# Fitting a nanobody to a strand edge and a helix of pullulanase

How do you grip a surface that is both greasy and acidic? At this site on a Paenibacillaceae pullulanase, a strand edge lies beside a helix bearing phenylalanines, with carboxylates all around. A binder must cover the nonpolar patch while accommodating those charges. All structures and outcomes here are computed, and none comes from a binding measurement.

The target: MFTITEFEVNKIKDPFGIVIGDRYEFRLDLDIEEDDELYTESGVYVRVIFRVDGEESSVVKYELHERGSGNYLDFDLEEEEEQFIESFCKENFSKWNQ

Our starting nanobody: QVQLQESGGGLVQAGGSLRLSCAASGTKFVVNNMGWYRQAPGKEREFVATITYVRKTDYADSVKGRFTISRDNAKNTVYLQMNSLKPEDTAVYYCAVSFSLKSTDLYWGQGTQVTVSS

A model of the two together, with the target as the first chain:
Amino acid sequence: MFTITEFEVNKIKDPFGIVIGDRYEFRLDLDIEEDDELYTESGVYVRVIFRVDGEESSVVKYELHERGSGNYLDFDLEEEEEQFIESFCKENFSKWNQ
Amino acid sequence: QVQLQESGGGLVQAGGSLRLSCAASGTKFVVNNMGWYRQAPGKEREFVATITYVRKTDYADSVKGRFTISRDNAKNTVYLQMNSLKPEDTAVYYCAVSFSLKSTDLYWGQGTQVTVSS
Repeated sequence: MFTITEFEVNKIKDPFGIVIGDRYEFRLDLDIEEDDELYTESGVYVRVIFRVDGEESSVVKYELHERGSGNYLDFDLEEEEEQFIESFCKENFSKWNQ
Repeated sequence: QVQLQESGGGLVQAGGSLRLSCAASGTKFVVNNMGWYRQAPGKEREFVATITYVRKTDYADSVKGRFTISRDNAKNTVYLQMNSLKPEDTAVYYCAVSFSLKSTDLYWGQGTQVTVSS
């Protein structure tokens, strides 16, 4: 069980126009309850690749990482957690760093 | 510490409408669950409506079809549109939030009075 505390978003460059639609890379800092399986003292962030094509949008992939070390965490989010992440990205991709 | 500020309460005649608002501030956490509860004099606080960050909603049976909950995630604000108000809807209305998707820890506003006269 978690929520998001901070985020960064950058637009992925595609100078040759190979990929249909726009892609964004999110870094989502999580706040995780101590009794949750995901909890670490260092913290966790989620890296999300988010695609937008007109009105359609979706998460292409996500990765969980330990904050500080950057180490990949081999953990799958629950469906409700994935829906939360996707909705957050859909509402915030326009805030990318230029 | 999150702070919740309700507004929009007041006195209204039966059949009328009110729109309540509650803004959450003083937190960096994304608020997953937002909702409304109410307490009439001499009664226990009761559930009215809730909405998640992904806008999944739930309503008490007594308000279905008359009340509509919505939220503005950019403003961290939840709304309750109350239509076809009845004297039985008279209560102090409280905003409540929780941060994690499945957290049972609720944070409460100070309440706003709604009075429906006949």

Numbering runs sequentially along each chain, without an antibody scheme. Each trial mutates the nanobody and is compared with the reference, the best design so far.

## 1. Position 103

Aspartate in place of Ser103, in CDR3, is predicted to be strongly deleterious. The serine only grazes target Met1 and Glu33, and the variant has no reliable pose. Repulsion from Glu33 is a plausible cause.

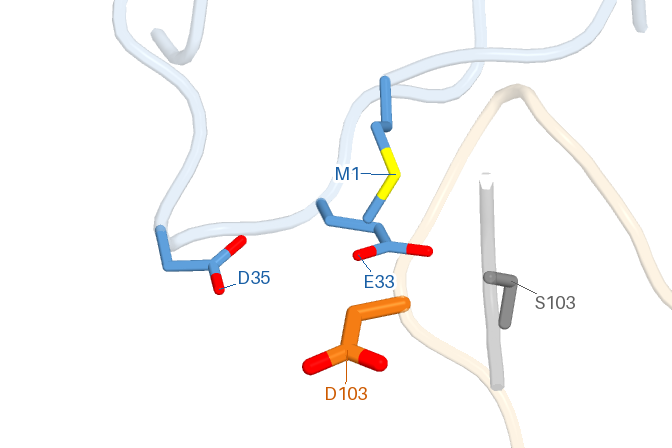
Aspartate in place of Ser103, overlaid on the earlier pose near target Met1, Glu33 and Asp35, with the old side chain gray, the new orange and target residues blue. The close-ups each come from a single predicted structure, whose polar contacts are dashed; the text follows the consensus of the predictions, so the two can differ.

## 2. Position 29

With leucine in place of Phe29, in CDR1, predicted binding is greatly reduced. The ring lies against target Thr3, Thr5 and Asp31, whereas the leucine variant cannot be placed confidently. A flat face may cover these strands better.

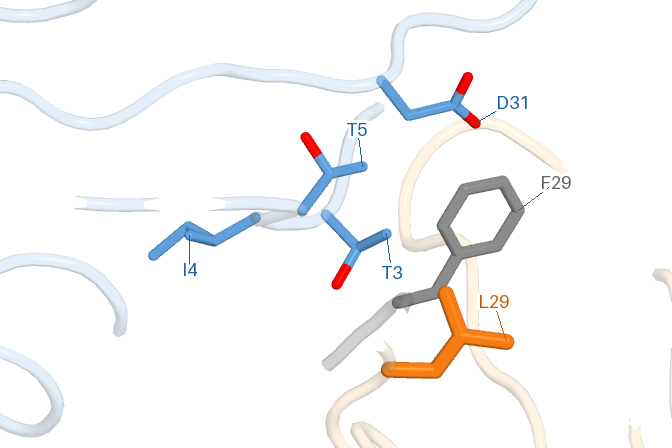
Leucine in place of Phe29, overlaid on the earlier pose near target Thr3, Thr5 and Asp31.

## 3. Position 100

Tyrosine in place of Ser100, in CDR3, is expected to enhance affinity greatly. Serine touches target Met1 and Phe2 and hydrogen-bonds to Glu33. Tyrosine extends the packing across Thr3, Asp31 and Glu33, and bonds to Asp31 instead. The broader coverage apparently outweighs a new proximity between binder Asp105 and the like-charged target Glu33. This becomes the reference.

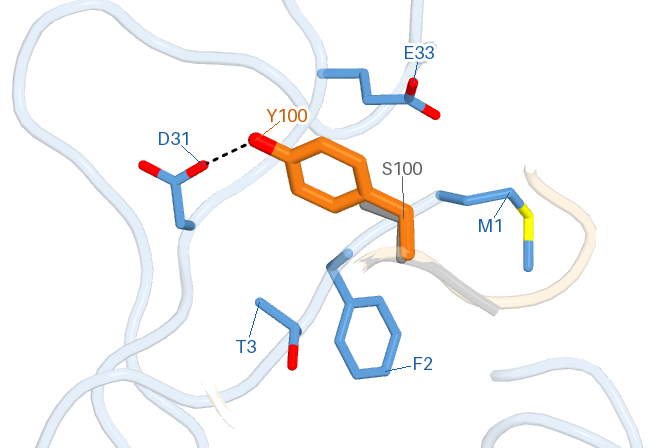
Tyrosine in place of Ser100, with target Met1, Phe2, Thr3, Asp31 and Glu33.

## 4. Position 100

Isoleucine in place of Tyr100 is predicted to be very damaging. No dependable pose emerges. Isoleucine has neither the ring's reach nor a hydroxyl for target Asp31, and either could matter.

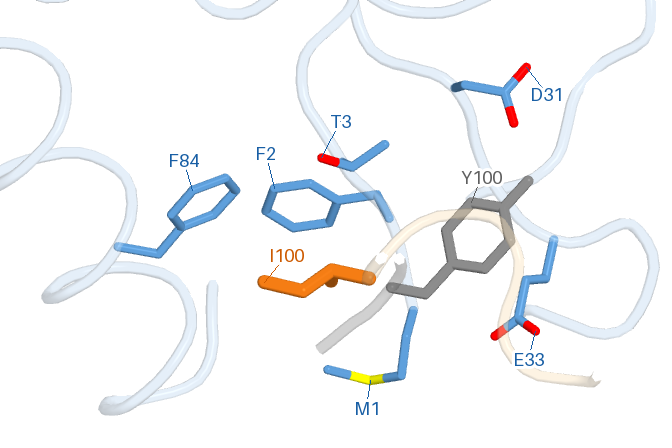
Isoleucine in place of Tyr100, overlaid on the earlier pose near target Met1, Asp31 and Glu33.

## 5. Position 101

With phenylalanine in place of Leu101, in CDR3, the nanobody is predicted to bind more weakly. The ring keeps target Glu81 and Phe84 and gains Phe2, but gives up Met1 and Glu80. Binder Lys102 also leaves target Met1, suggesting that the bulk displaces the loop.

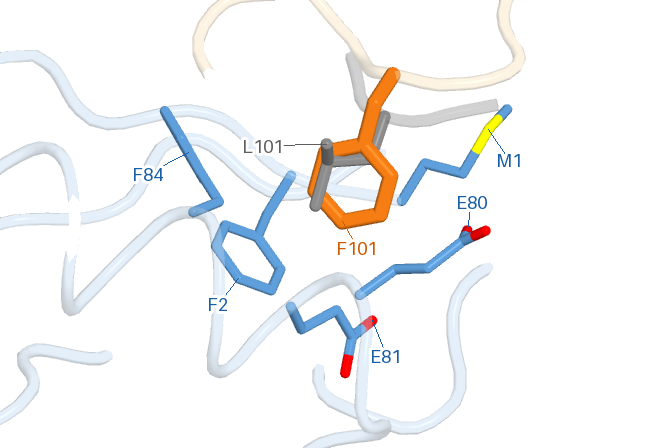
Phenylalanine in place of Leu101, with target Phe2, Glu81 and Phe84.

## 6. Position 54

Proline in place of Val54, in CDR2, is expected to reduce affinity sharply. Valine rests on target Ser87; with proline, the pose is uncertain. Its constrained backbone may distort the loop.

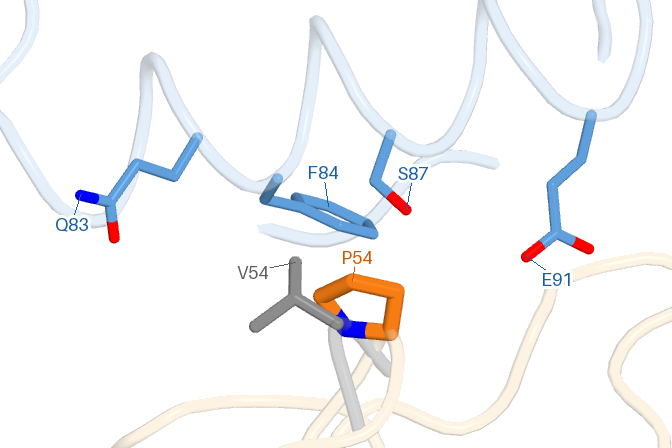
Proline in place of Val54, overlaid on the earlier pose near target Gln83 and Ser87.

## 7. Position 100

With phenylalanine in place of Tyr100, predicted binding is greatly reduced. The nanobody shifts, and the ring meets target Glu25, Arg47 and Glu63. Binder Asn32 loses target Thr3 and Phe84, and binder Asn73 its hydrogen bond to target Glu91. Only a hydroxyl is missing, so its bond to target Asp31 probably helps fix the pose.

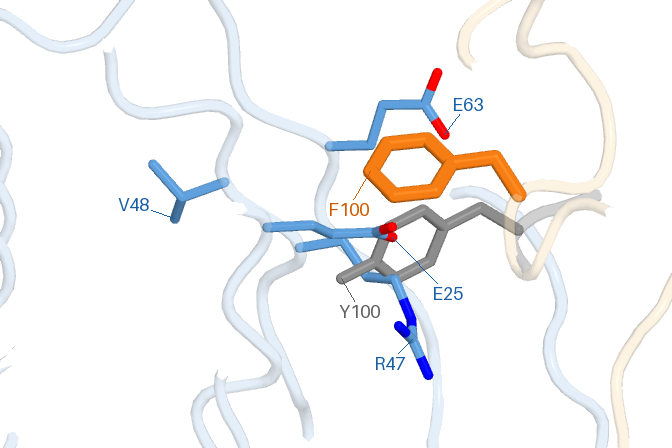
Phenylalanine in place of Tyr100 near target Glu25, Arg47 and Glu63, with the old binder overlaid on the new pose.

## 8. Position 100

Leucine in place of Tyr100 is predicted to be strongly deleterious. No trustworthy pose replaces the tyrosine's contacts. Together with isoleucine and phenylalanine, this suggests that hydrophobicity alone is insufficient beside target Asp31 and Glu33.

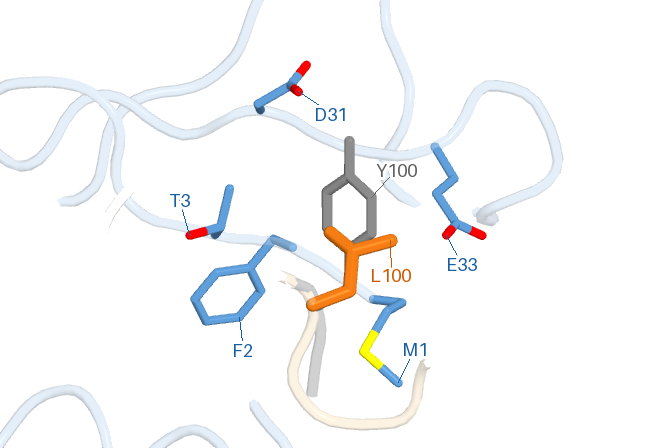
Leucine in place of Tyr100, with target Met1, Asp31 and Glu33.

## 9. Positions 31 and 101

With isoleucine in place of both Val31 and Leu101, predicted binding is improved. Binder position 31, in CDR1, makes no lasting contact either way. Ile101 keeps target Met1, Glu81 and Phe84 and trades Glu80 for Phe2, forming a backbone-to-backbone hydrogen bond there. Binder Val54 also reaches target Gln83. Beta-branching may favor strand pairing, but neither mutation is tested alone. Both enter the reference.

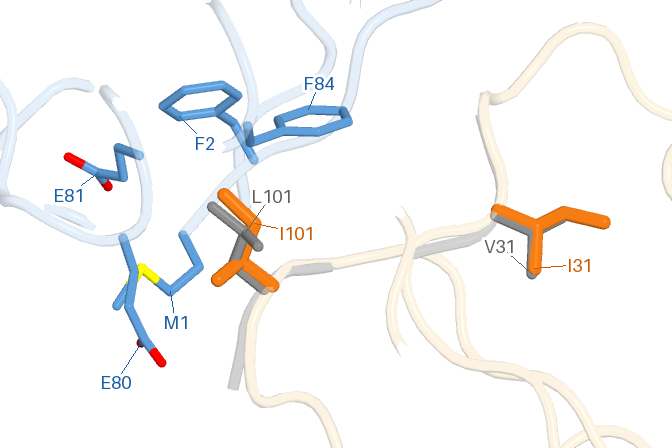
Isoleucine in place of Leu101 and Val31, with target Met1, Phe2, Glu81 and Phe84.

## 10. Position 101

Tyrosine in place of Ile101 is expected to reduce affinity greatly. It hydrogen-bonds to target Glu78 and lies against Glu80 and Glu81, abandoning Met1, Phe2 and Phe84. The ring seems too large for the nonpolar niche, and a new salt bridge from binder Lys28 to target Glu6 does not compensate.

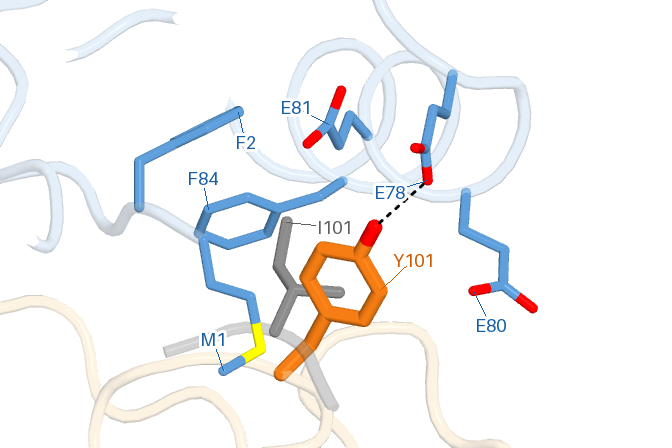
Tyrosine in place of Ile101, with target Glu78, Glu80 and Glu81.

## 11. Position 53

Tryptophan in place of Tyr53, in CDR2, is predicted to be very damaging. Both rings contact target Phe84 and Phe88, and tryptophan swaps packing on Ser87 for a hydrogen bond. But binder Val54 loses target Gln83 and Ser87, so the larger ring may lever its neighbor off the helix.

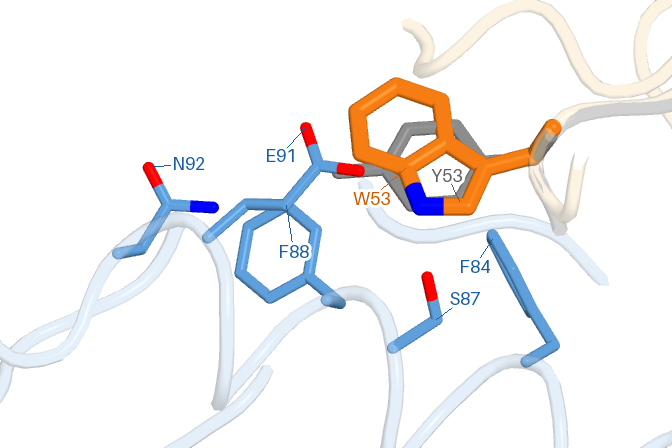
Tryptophan in place of Tyr53, with target Phe84, Ser87 and Phe88.

## 12. Positions 28 and 29

Arginine in place of Lys28, together with tyrosine in place of Phe29, is predicted to be neutral. Both retain their packing, while arginine adds a hydrogen bond to target Thr5 and tyrosine one to target Asp31. These may merely replace bonds to water. The reference stands.

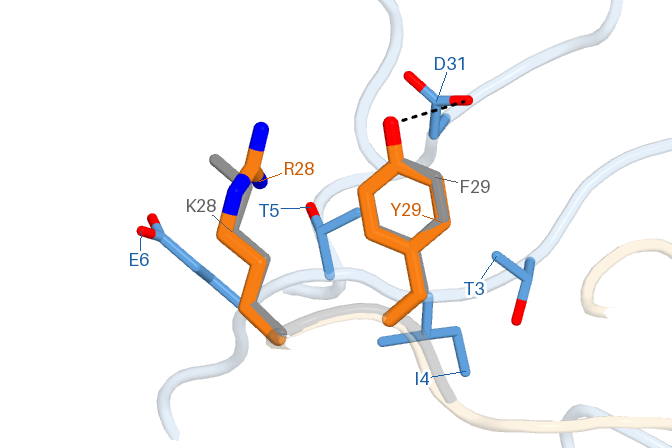
Arginine in place of Lys28 and tyrosine in place of Phe29, with target Thr3, Thr5 and Asp31.

## 13. Position 101

With proline in place of Ile101, the design is predicted to bind more weakly. Proline only brushes target Met1, Phe2 and Glu80, and binder Lys102 stops packing against target Glu80. The backbone bond to target Phe2 disappears, consistent with proline's lack of an amide hydrogen.

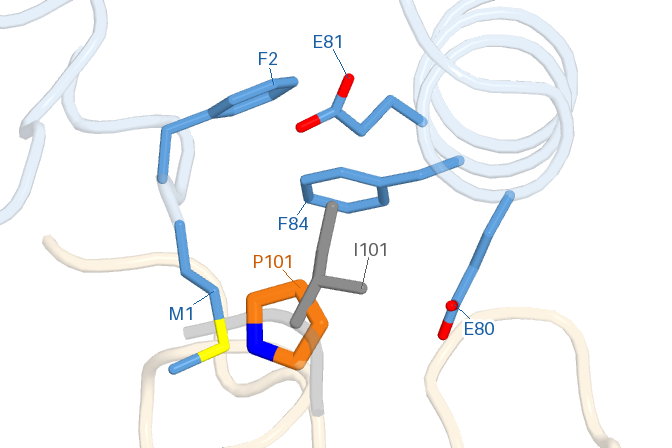
Proline in place of Ile101, with target Met1, Phe2 and Glu80.

## 14. Positions 29 and 100

With lysine in place of Phe29 and arginine in place of Tyr100, predicted binding is greatly reduced. Both form salt bridges to target Asp31, but position 29 loses target Thr5 and position 100 loses target Thr3. Charge pairing appears a poor substitute for the rings, although we cannot apportion the loss.

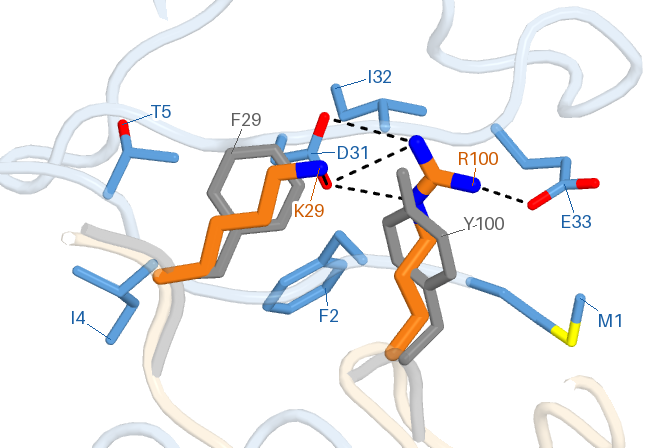
Lysine in place of Phe29 and arginine in place of Tyr100, with target Thr5, Asp31 and Glu33.

## 15. Position 106

Tryptophan in place of Leu106, in CDR3, is predicted to be beneficial. Neither residue touches the target steadily, so contacts do not explain this; support for the loop is one possibility. The mutation joins the reference.

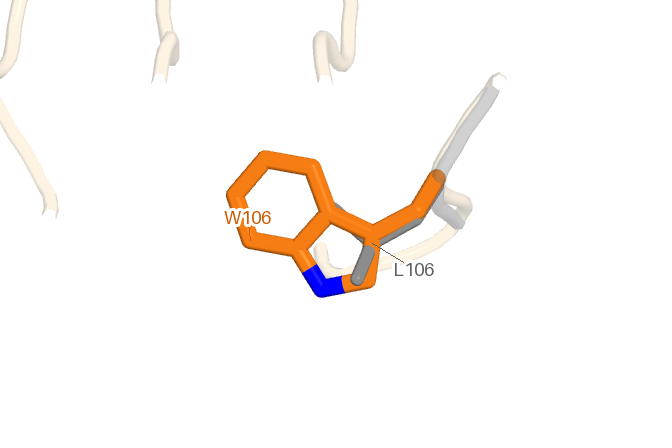
Tryptophan in place of Leu106, with no target residue near enough to draw.

## 16. Positions 28 and 53

Leucine in place of Lys28, with tryptophan in place of Tyr53, is expected to reduce affinity sharply. The original residues contact target Thr5 and the helix, respectively; the variant lacks a credible pose. This tryptophan is already unfavorable alone, so we learn little about the leucine.

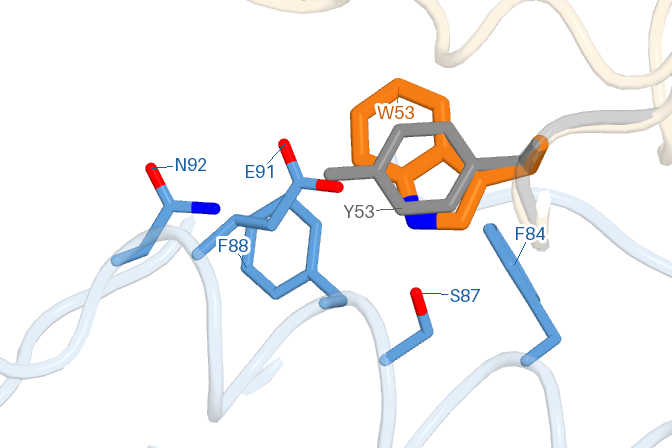
Tryptophan in place of Tyr53, overlaid on the earlier pose near target Phe84, Ser87 and Phe88.

## 17. Positions 30 and 99

Leucine in place of Val30, with arginine in place of Phe99, is predicted to be strongly deleterious. Leucine preserves valine's backbone bonds to target Thr3 and Ile4 and its packing on Ile4, Phe84 and Phe88. Phenylalanine only skims target Thr3, whereas arginine packs there and pairs with Asp31. However, binder Phe29 loses target Thr5 and Asp31, and binder Ile101 its backbone bond. Either mutation could be disturbing these neighbors.

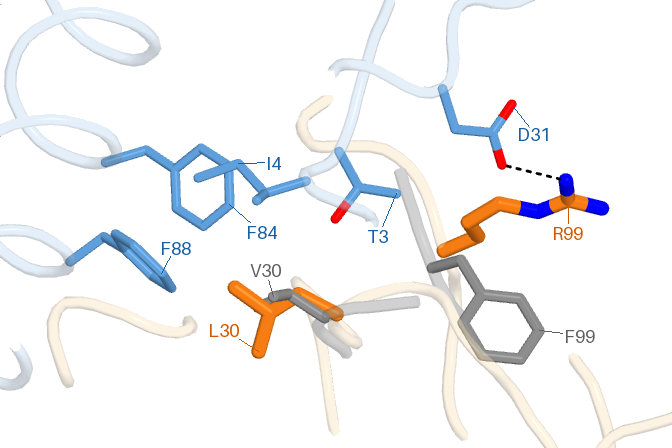
Leucine in place of Val30 and arginine in place of Phe99, with target Thr3, Ile4, Asp31 and Phe84.

## 18. Positions 29 and 53

With methionine in place of Phe29 and arginine in place of Tyr53, predicted binding is greatly reduced. The pose is unresolved. Flexible chains replace rings that cover the target's strands and helix, and either loss might be responsible.

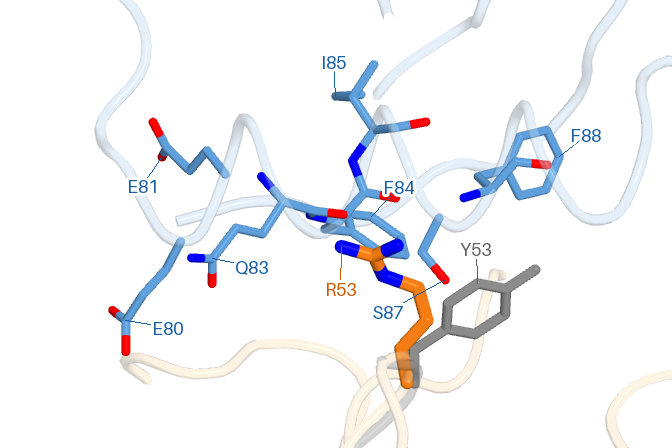
Arginine in place of Tyr53, overlaid on the earlier pose near target Phe84, Ser87 and Phe88.

## 19. Position 101

Arginine in place of Ile101 is predicted to be very damaging. It leaves target Met1, Phe2 and Phe84, forming salt bridges with Asp36 and Glu81 and touching Glu37 and Leu38. Binder Tyr100 also loses packing on target Asp31. The charge seems drawn out of the nonpolar niche.

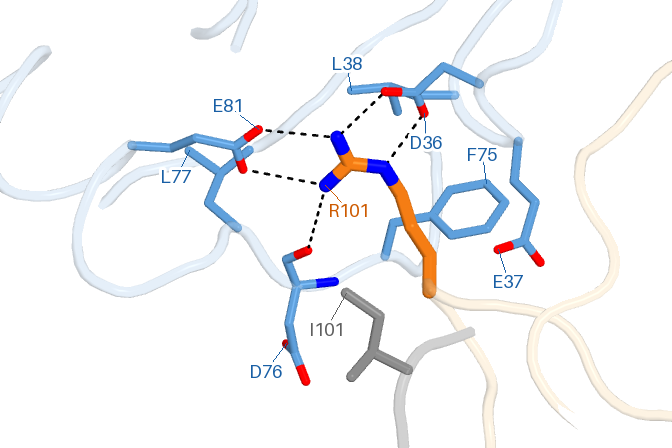
Arginine in place of Ile101 near target Asp36, Glu37 and Glu81, with the old binder overlaid on the new pose.

## What this target wants

The best design, from trial 15, carries Ile31, Tyr100, Ile101 and Trp106. Its interface is modelled confidently, and it is predicted to bind far more tightly than the start.

Its sequence: QVQLQESGGGLVQAGGSLRLSCAASGTKFVINNMGWYRQAPGKEREFVATITYVRKTDYADSVKGRFTISRDNAKNTVYLQMNSLKPEDTAVYYCAVSFYIKSTDWYWGQGTQVTVSS

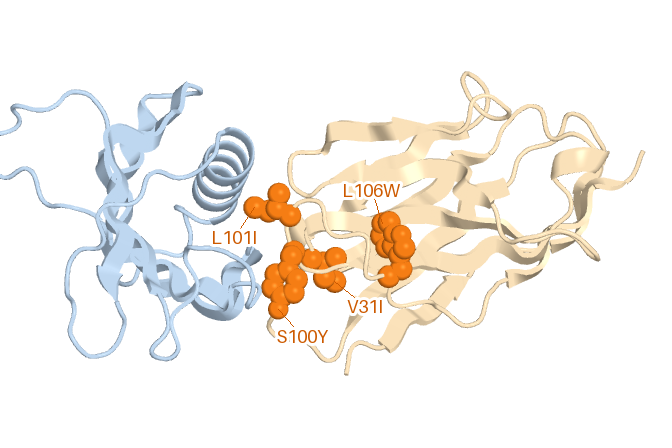
The final complex, with the target pale blue, the binder pale orange and mutated side chains as orange spheres.

The predictions favor backbone pairing with the target's first strand, through binder Val30 and Ile101, with compact nonpolar side chains against target Phe84. At binder position 100 they favor tyrosine, combining a broad ring with a hydroxyl for target Asp31. Position 29 suits an aromatic ring, and position 53 prefers tyrosine to tryptophan. Trp106 helps without steady contact.

Around this core, the binder retains hydrogen bonds from Asn32 to target Thr3 and Asn73 to target Glu91, and salt bridges from Arg55 to target Glu91 and Lys102 to target Glu80.

The predictions disfavor aspartate at binder position 103, proline at 54 or 101, purely nonpolar residues at 100, and rings or arginine at 101. Acidic as this target is, they do not reward new salt bridges gained at the expense of packing and backbone pairing.